The site to be covered on this FERM domain-containing protein mixes two kinds of chemistry. Exposed hydrophobic side chains on its strands and a short helix lie among many carboxylates and an arginine, so an antibody Fv has to bury the greasy parts without stranding the charges. All structures and binding changes here are computational predictions, not experimental observations.

Target: MTRTETLRVQRYLREKFGNEDFNVKERRPSDGTAEVLLDDEFIGVVYRDEDDGEVSFAFHMTILDMDLPSTS

Starting Fv: VH: EVQLVESGGGLVQPGGSLRLSCVASGFTLRHDYMNWVRQAPGKGLEWLSYIKSDDDNIYYADSVKGRFTISRDNAKNSMYLQMNSLRAEDTAVYYCVRIDRRYIYGFPDPDLISWGQGTLVTVSS VL: DIVMTQSPLSLPVTPGEPASISCRSSQSLLLGDNNLLDWYLQKPGQSPQLLIYLASNRFSGVPDRFSGSGSGTDFTLKISRVEAEDVGVYYCMQFKKGFTFGQGTRLEIK

Here is the predicted structure of the unmutated complex.
Amino acid sequence: MTRTETLRVQRYLREKFGNEDFNVKERRPSDGTAEVLLDDEFIGVVYRDEDDGEVSFAFHMTILDMDLPSTS
Amino acid sequence: EVQLVESGGGLVQPGGSLRLSCVASGFTLRHDYMNWVRQAPGKGLEWLSYIKSDDDNIYYADSVKGRFTISRDNAKNSMYLQMNSLRAEDTAVYYCVRIDRRYIYGFPDPDLISWGQGTLVTVSS
Amino acid sequence: DIVMTQSPLSLPVTPGEPASISCRSSQSLLLGDNNLLDWYLQKPGQSPQLLIYLASNRFSGVPDRFSGSGSGTDFTLKISRVEAEDVGVYYCMQFKKGFTFGQGTRLEIK
Repeated sequence: MTRTETLRVQRYLREKFGNEDFNVKERRPSDGTAEVLLDDEFIGVVYRDEDDGEVSFAFHMTILDMDLPSTS
Repeated sequence: EVQLVESGGGLVQPGGSLRLSCVASGFTLRHDYMNWVRQAPGKGLEWLSYIKSDDDNIYYADSVKGRFTISRDNAKNSMYLQMNSLRAEDTAVYYCVRIDRRYIYGFPDPDLISWGQGTLVTVSS
Repeated sequence: DIVMTQSPLSLPVTPGEPASISCRSSQSLLLGDNNLLDWYLQKPGQSPQLLIYLASNRFSGVPDRFSGSGSGTDFTLKISRVEAEDVGVYYCMQFKKGFTFGQGTRLEIK
């Protein structure tokens, strides 16, 4: 992902969720992904997809059972 | 490079207590899962406990629940295991394990999972 | 609770021959497209080291003679040509619900 794309995705997430603590960081070396952090905690990955000159982004957040709060 | 060093192991009588420490270097302990794993002599591995930075993400295996308490001090880059009411079956090498959740996305980074060298706890009368 | 069952528990192998280790879980380890199953090797006198993560991905520095396969409840670790340095105990581990190791498979040179 380019720096411009990373910043635009970051702005989108911050506005969509109403939360300025979203940070989107391109991985180095560049591999078409970016890490998503919320208050410095890694929470997921943005994947860049390009098909026939059209660019889109998918945000994946995997939630493990160990990530879930206790039910009691 | 990421390093984890356990300490505090030793010989203790049944019913006694020990406190294990794990000191991290090469990264700042924050939002990672920190874990304790043990291995009795000649036996397999047992995952005992994990802790994240918030209190809602603490787990204990049934074999140690109520007797062991995991904690962490991010200012000292350290994790602890308080072991009370020790029994002969608690005799084991205790490993500190750090897990960075990035690895579940298939990233090849070598520092995403780290194990310490272990510290031996012997519970014997 | 998820039970992990390894087979065989003891695996004597002649150097240069292939080896195969089976791991079965009592419940599916799939979450989305990923199987939450790792393989570890513990060499004599050492801490366990990660070999394979998410069922099929070789960890950094792991030789390509190691491969992982399987999905859901049935998983296999293969070594295409066993070398003397491969001696140790192999563990599968699930992390979908808590953490559980298999019993271990001791690989030894005949």

Numbering is sequential along each chain, not an antibody scheme. Each round is compared with the baseline, the best design up to that point.

Round 1 changes heavy-chain Arg101 to Leu, Phe107 to Leu and Asp109 to Pro, all in CDR-H3. Arg101 pairs with target Asp67 and hydrogen-bonds to the Thr62 backbone, Phe107 lies against target Arg27 and Val45, and Asp109 pairs with that arginine. The variant ranks lower. Leu101 finds target Leu64, but both salt bridges and the Val45 contact go, probably too much to trade.

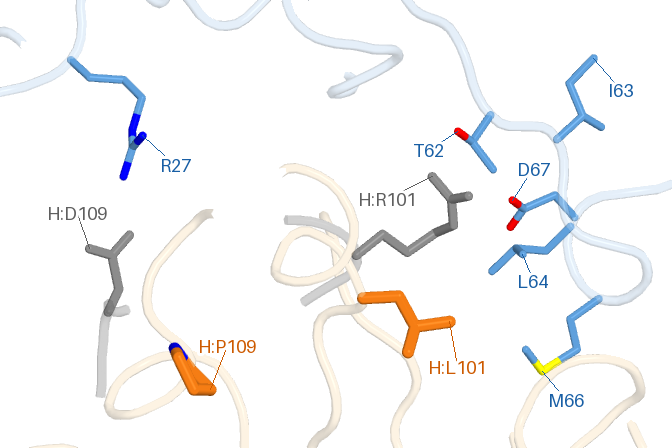
Heavy-chain Arg101 to Leu and Asp109 to Pro near target Arg27, Leu64 and Asp67, with old side chains gray, new ones orange and target residues blue. Throughout, dashed lines are the polar contacts of just the one model drawn; the text goes by what most predictions agree on, which may be fewer bonds.

Round 2 takes heavy-chain His31 to Phe, Lys52 to Arg and Arg101 to Pro, plus light-chain Phe99 to Ile. On the target, His31 and Lys52 meet Glu41, Arg101 holds Thr62 and Asp67, and Phe99 touches Met66. The set is predicted to be beneficial and becomes the baseline. Phe31 spreads across target Asp40 and Glu41, while Arg52 bridges Glu41 and Asp67, plausibly taking over from Arg101. Pro101 only grazes the target and Ile99 loses steady contact. No single substitution can be credited.

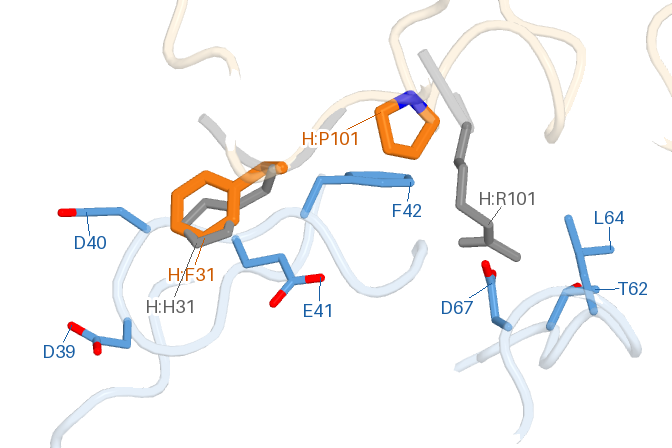
Heavy-chain His31 to Phe and Arg101 to Pro, with target Asp40, Glu41, Phe42 and Asp67.

In round 3, heavy-chain Tyr33 goes to Ile, Asn57 to His and Pro101 to Leu. Tyr33 rests on target Met66 and hydrogen-bonds to Asp67, Asn57 bonds to the Met66 backbone, and Pro101 brushes target Phe42. This ranks far lower, with no reliable placement of the Fv. Isoleucine cannot supply tyrosine's hydrogen bond, which is one possible cause.

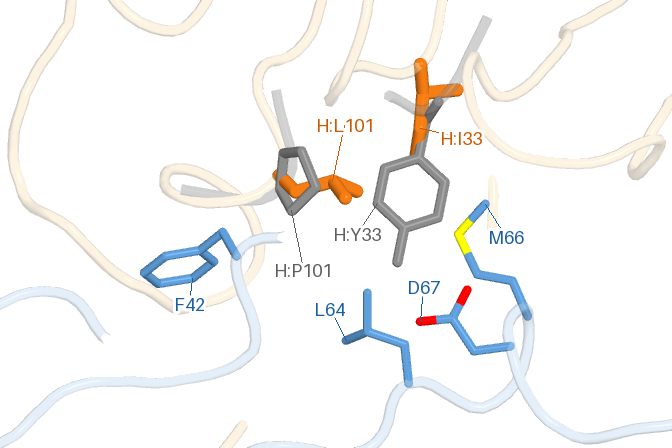
Heavy-chain Tyr33 to Ile and Pro101 to Leu, with target Phe42, Met66 and Asp67.

Round 4 changes heavy-chain Arg52 to Trp and Arg102 to Phe. Arg52 pairs with target Glu41 and Asp67, and Arg102 pairs with target Glu35 while lying on Phe42. The prediction is strongly deleterious, and the binding geometry is again uncertain. Removing two cations from an acidic surface likely leaves its carboxylates without partners.

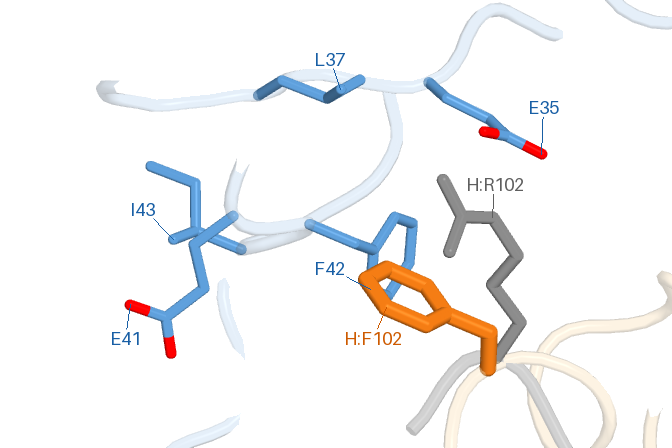
Heavy-chain Arg102 to Phe, laid onto the earlier design's pose, near target Glu35 and Phe42.

Round 5 combines heavy-chain Tyr105 to Ser with light-chain Lys97 to Glu. Tyr105 covers target Phe42 and Thr62 and bonds to the Thr62 backbone, whereas Lys97 just skims Met66. The pair ranks much lower. Ser105 keeps only Phe42, and Glu97 sits near target Asp65, so lost packing and repulsion may both contribute.

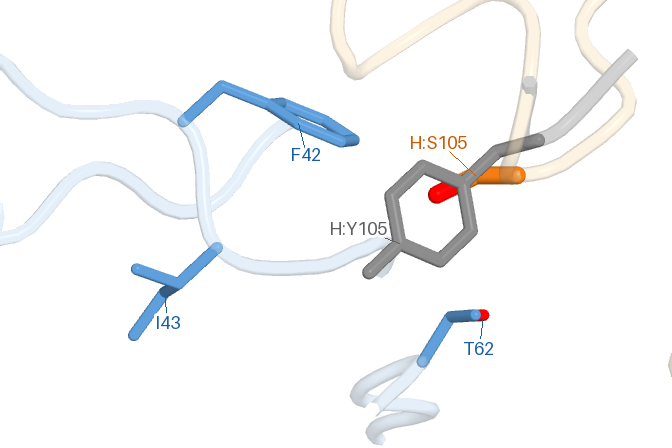
Heavy-chain Tyr105 to Ser beside target Phe42 and Thr62.

Round 6 changes heavy-chain Tyr50 to Arg and light-chain Phe95 to Leu. Tyr50 leans on target Met66, and Phe95 has no stable contact. The variant ranks higher, and both substitutions enter the baseline. Arg50 keeps Met66 and adds a salt bridge to target Asp67, a plausible source of the gain. Leu95 stays off the target, so contacts cannot explain any part it plays.

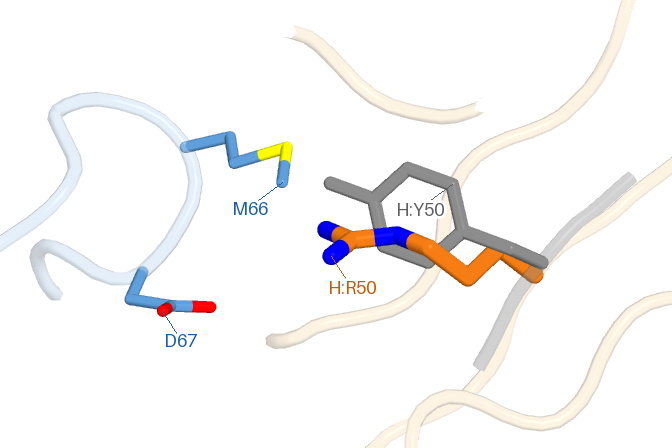
Heavy-chain Tyr50 to Arg with target Met66 and Asp67.

Round 7 returns heavy-chain Arg50 to Tyr and changes Ile104 to Phe and Phe107 to Tyr. Arg50 engages target Met66 and Asp67, Ile104 touches Leu64, and Phe107 spans target Arg27, Thr33, Glu35 and Val45. Predicted to be beneficial, this is the new baseline. The Fv shifts, Phe104 stays on Leu64, and Tyr107 keeps Arg27 and Val45 while hydrogen-bonding to Thr33. That bond and the larger side chain at 104 may outweigh the lost salt bridge at 50, though the shift blurs attribution.

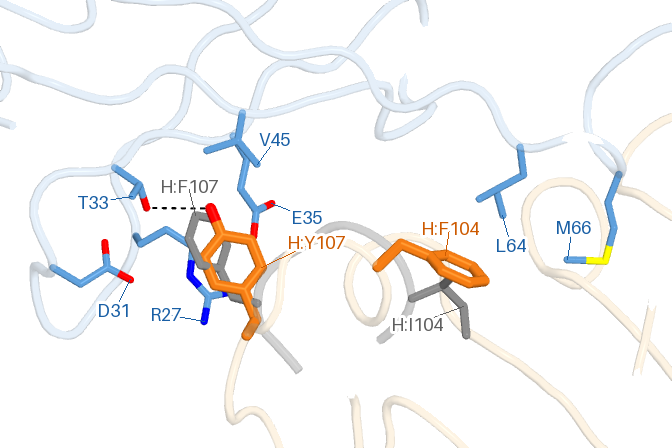
Heavy-chain Phe107 to Tyr and Ile104 to Phe, with target Arg27, Thr33, Val45 and Leu64.

Round 8 changes heavy-chain Phe31, Phe104 and Tyr107 each to Leu, and light-chain Gly98 to Tyr. The three rings cover, respectively, target Asp40 and Glu41, Leu64, and Arg27, Thr33 and Val45; Gly98 has no lasting contact. The result ranks far lower. Tyr98 reaches target Met66, but Leu31 loses Asp40 and Leu107 keeps only Arg27, suggesting that leucine covers too little surface.

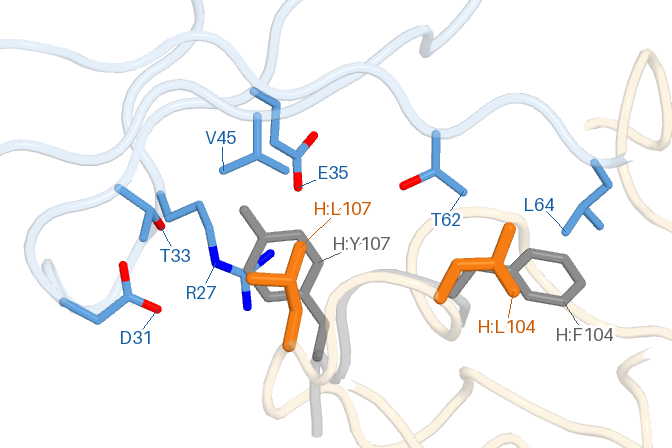
Heavy-chain Tyr107 to Leu and Phe104 to Leu, with target Arg27, Thr33, Val45 and Leu64.

In round 9, heavy-chain Phe31 goes to Asp and Tyr50 to Lys. Phe31 lies over target Asp40 and Glu41, and Tyr50 against Met66. The combination is predicted to be deleterious. Asp31 gains a bond to the target Phe42 backbone but puts negative charge beside Glu41. Lys50 swaps packing for a Met66 backbone bond, without the salt bridge arginine makes. Either could be the cost.

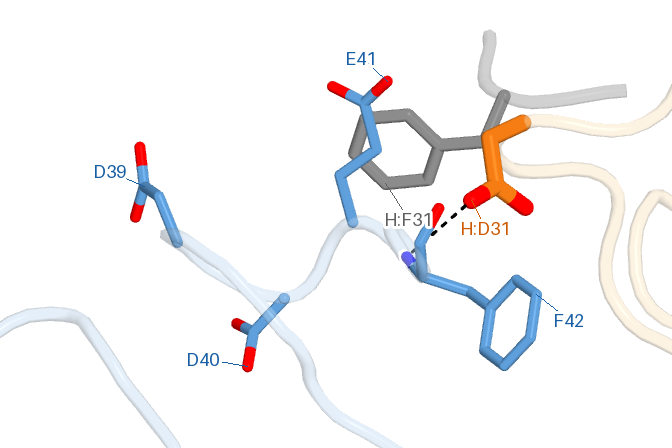
Heavy-chain Phe31 to Asp among target Asp39, Asp40, Glu41 and Phe42.

Round 10 changes heavy-chain Tyr59 to Leu and Tyr107 to Asn. Tyr59 scarcely reaches target Leu68, while Tyr107 engages Arg27, Thr33 and Val45. It ranks lower. Leu59 loses touch, Asn107 only brushes target Arg27 and Glu35, and heavy-chain Asp109 loses its salt bridge. The missing ring at 107 is the likelier cause, since it had more to lose.

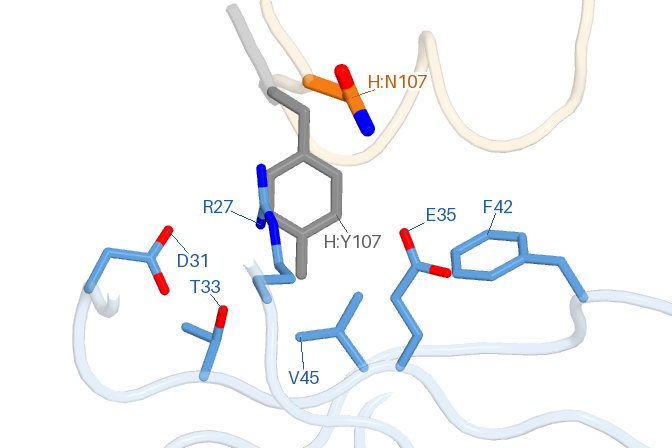
Heavy-chain Tyr107 to Asn near target Arg27, Thr33, Glu35 and Val45.

Round 11 takes heavy-chain Tyr59 to Trp, Phe104 to Val, Tyr105 to Pro and Tyr107 to Trp. The first two touch target Leu68 (faintly) and Leu64. Tyr105 covers target Phe42, Gly44, Val45 and Thr62, and Tyr107 covers Arg27 and Val45. A strongly deleterious prediction follows, without a trustworthy complex to inspect. Reshaping three CDR-H3 contacts at once may spoil the loop's fit.

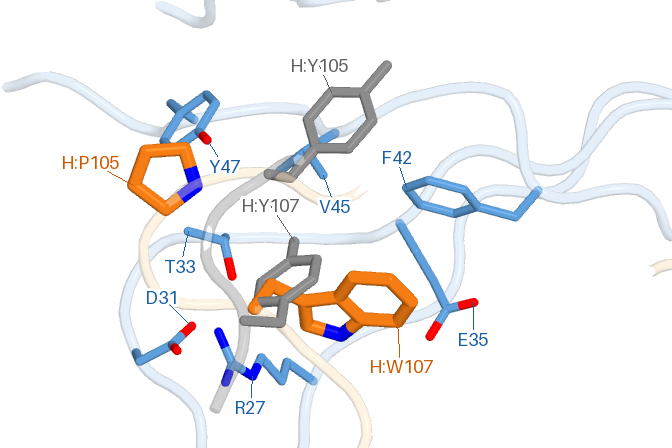
Heavy-chain Tyr107 to Trp and Tyr105 to Pro, with target Arg27, Phe42, Val45 and Tyr47.

Round 12 changes heavy-chain Phe31 to Leu, Pro108 to Asn and Ile113 to Asp. Phe31 covers target Asp40 and Glu41, Pro108 grazes Arg27, and Ile113 makes no steady contact. This ranks much lower. None of the new residues holds the target, and heavy-chain Tyr33 lets go of target Asp67. Altered loop shape could be involved, but the contacts don't show it.

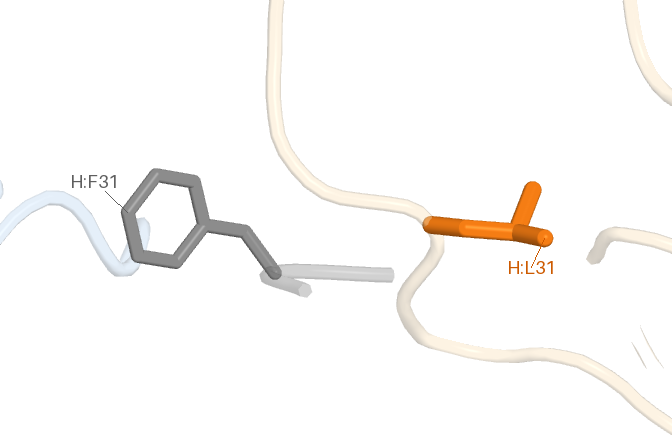
Heavy-chain Phe31 to Leu, with the old binder laid onto the new pose and no target residue close enough to draw.

Round 13 changes heavy-chain Tyr33 to Arg and Arg102 to Ile. Tyr33 sits on target Leu64, Met66 and Asp67, and Arg102 on Glu35 and Phe42. The pair is predicted to be strongly deleterious. Arg33 pairs with Asp67 but gives up the packing, while Ile102 keeps Phe42 and loses Glu35. Each position seems to need both polar and nonpolar contacts.

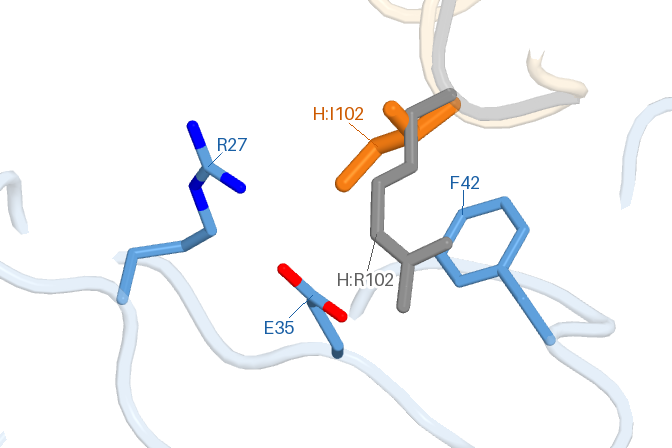
Heavy-chain Arg102 to Ile with target Arg27, Glu35 and Phe42.

Round 14 takes heavy-chain Arg102 to Lys and Tyr105 to Pro. Arg102 engages target Glu35 and Phe42, and Tyr105 spans Phe42, Gly44, Val45 and Thr62. The variant ranks far lower. Lys102 preserves the salt bridge, but Pro105 loses Gly44 and Thr62, including the backbone hydrogen bond. That points toward the tyrosine, without clearing the lysine.

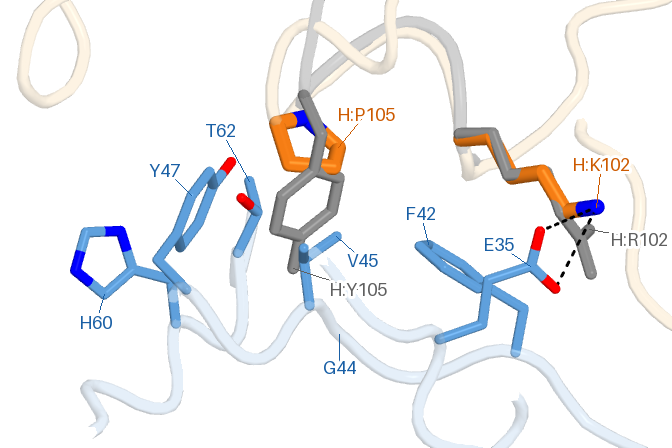
Heavy-chain Tyr105 to Pro and Arg102 to Lys, with target Glu35, Phe42, Val45 and Thr62.

Round 15 changes heavy-chain Arg102 to Lys, Tyr105 to Asp, Tyr107 to Arg and Asp109 to Asn. The first two share target Phe42 and reach Glu35 and Thr62 respectively, while the other two engage target Arg27. Once more the prediction is strongly deleterious. Lys102 retains Glu35 and Asp105 bonds to Thr62, but both tyrosines' packing on Val45 disappears. Arg27 now faces Arg107 and lacks its Asp109 partner, which is probably repulsive.

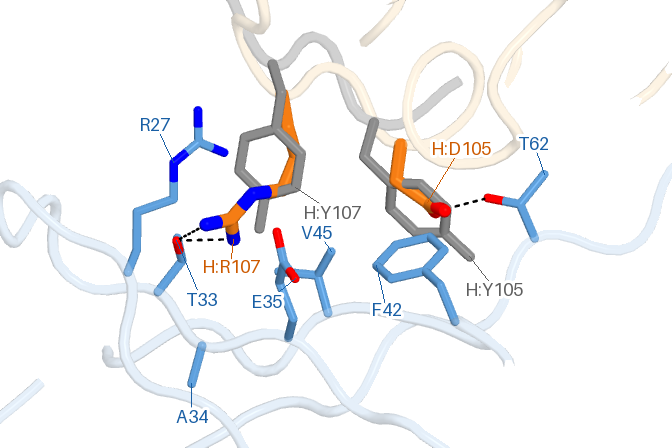
Heavy-chain Tyr105 to Asp and Tyr107 to Arg, with target Arg27, Phe42, Val45 and Thr62.

The best design is the round 7 baseline, which ranks far higher than the start and has a confidently modelled interface. It carries heavy-chain Phe31, Arg52, Pro101, Phe104 and Tyr107, with light-chain Leu95 and Ile99.

Best design: VH: EVQLVESGGGLVQPGGSLRLSCVASGFTLRFDYMNWVRQAPGKGLEWLSYIRSDDDNIYYADSVKGRFTISRDNAKNSMYLQMNSLRAEDTAVYYCVRIDPRYFYGYPDPDLISWGQGTLVTVSS VL: DIVMTQSPLSLPVTPGEPASISCRSSQSLLLGDNNLLDWYLQKPGQSPQLLIYLASNRFSGVPDRFSGSGSGTDFTLKISRVEAEDVGVYYCMQLKKGITFGQGTRLEIK

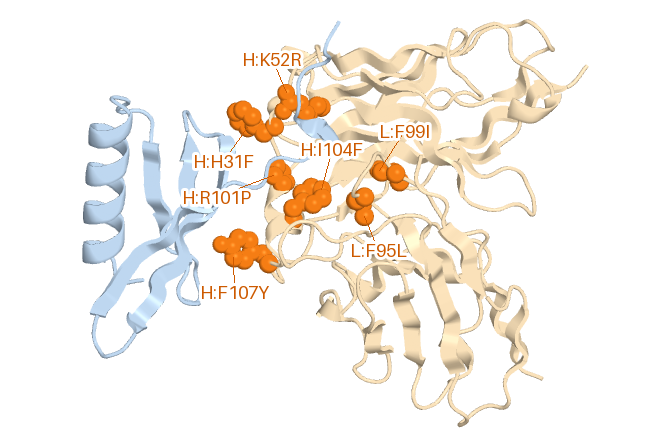
The final complex, target pale blue and binder pale orange, with side chains that differ from the start as orange spheres.

The predictions favor a heavy-chain interface of aromatic rings supported by well-placed charges, although every substitution was tested in company. Heavy-chain Tyr105 covers target Phe42, Gly44, Val45 and Thr62, Tyr107 covers Arg27 and Val45, and Tyr33 covers Leu64 and Met66. Each also makes a hydrogen bond, to target Thr62, Thr33 and Asp67 respectively. Heavy-chain Phe31, Tyr50 and Phe104 add packing on target Asp40 and Glu41, Met66, and Leu64, and arginine also works at 50. For charge pairs, the model favors heavy-chain Arg52 at target Asp67, Arg102 at Glu35 and Asp109 at Arg27. It disfavors designs that shrink these rings, replace Arg52 or Arg102 with hydrophobic residues, put acids beside target Glu41 or Asp65, or add positive charge against target Arg27.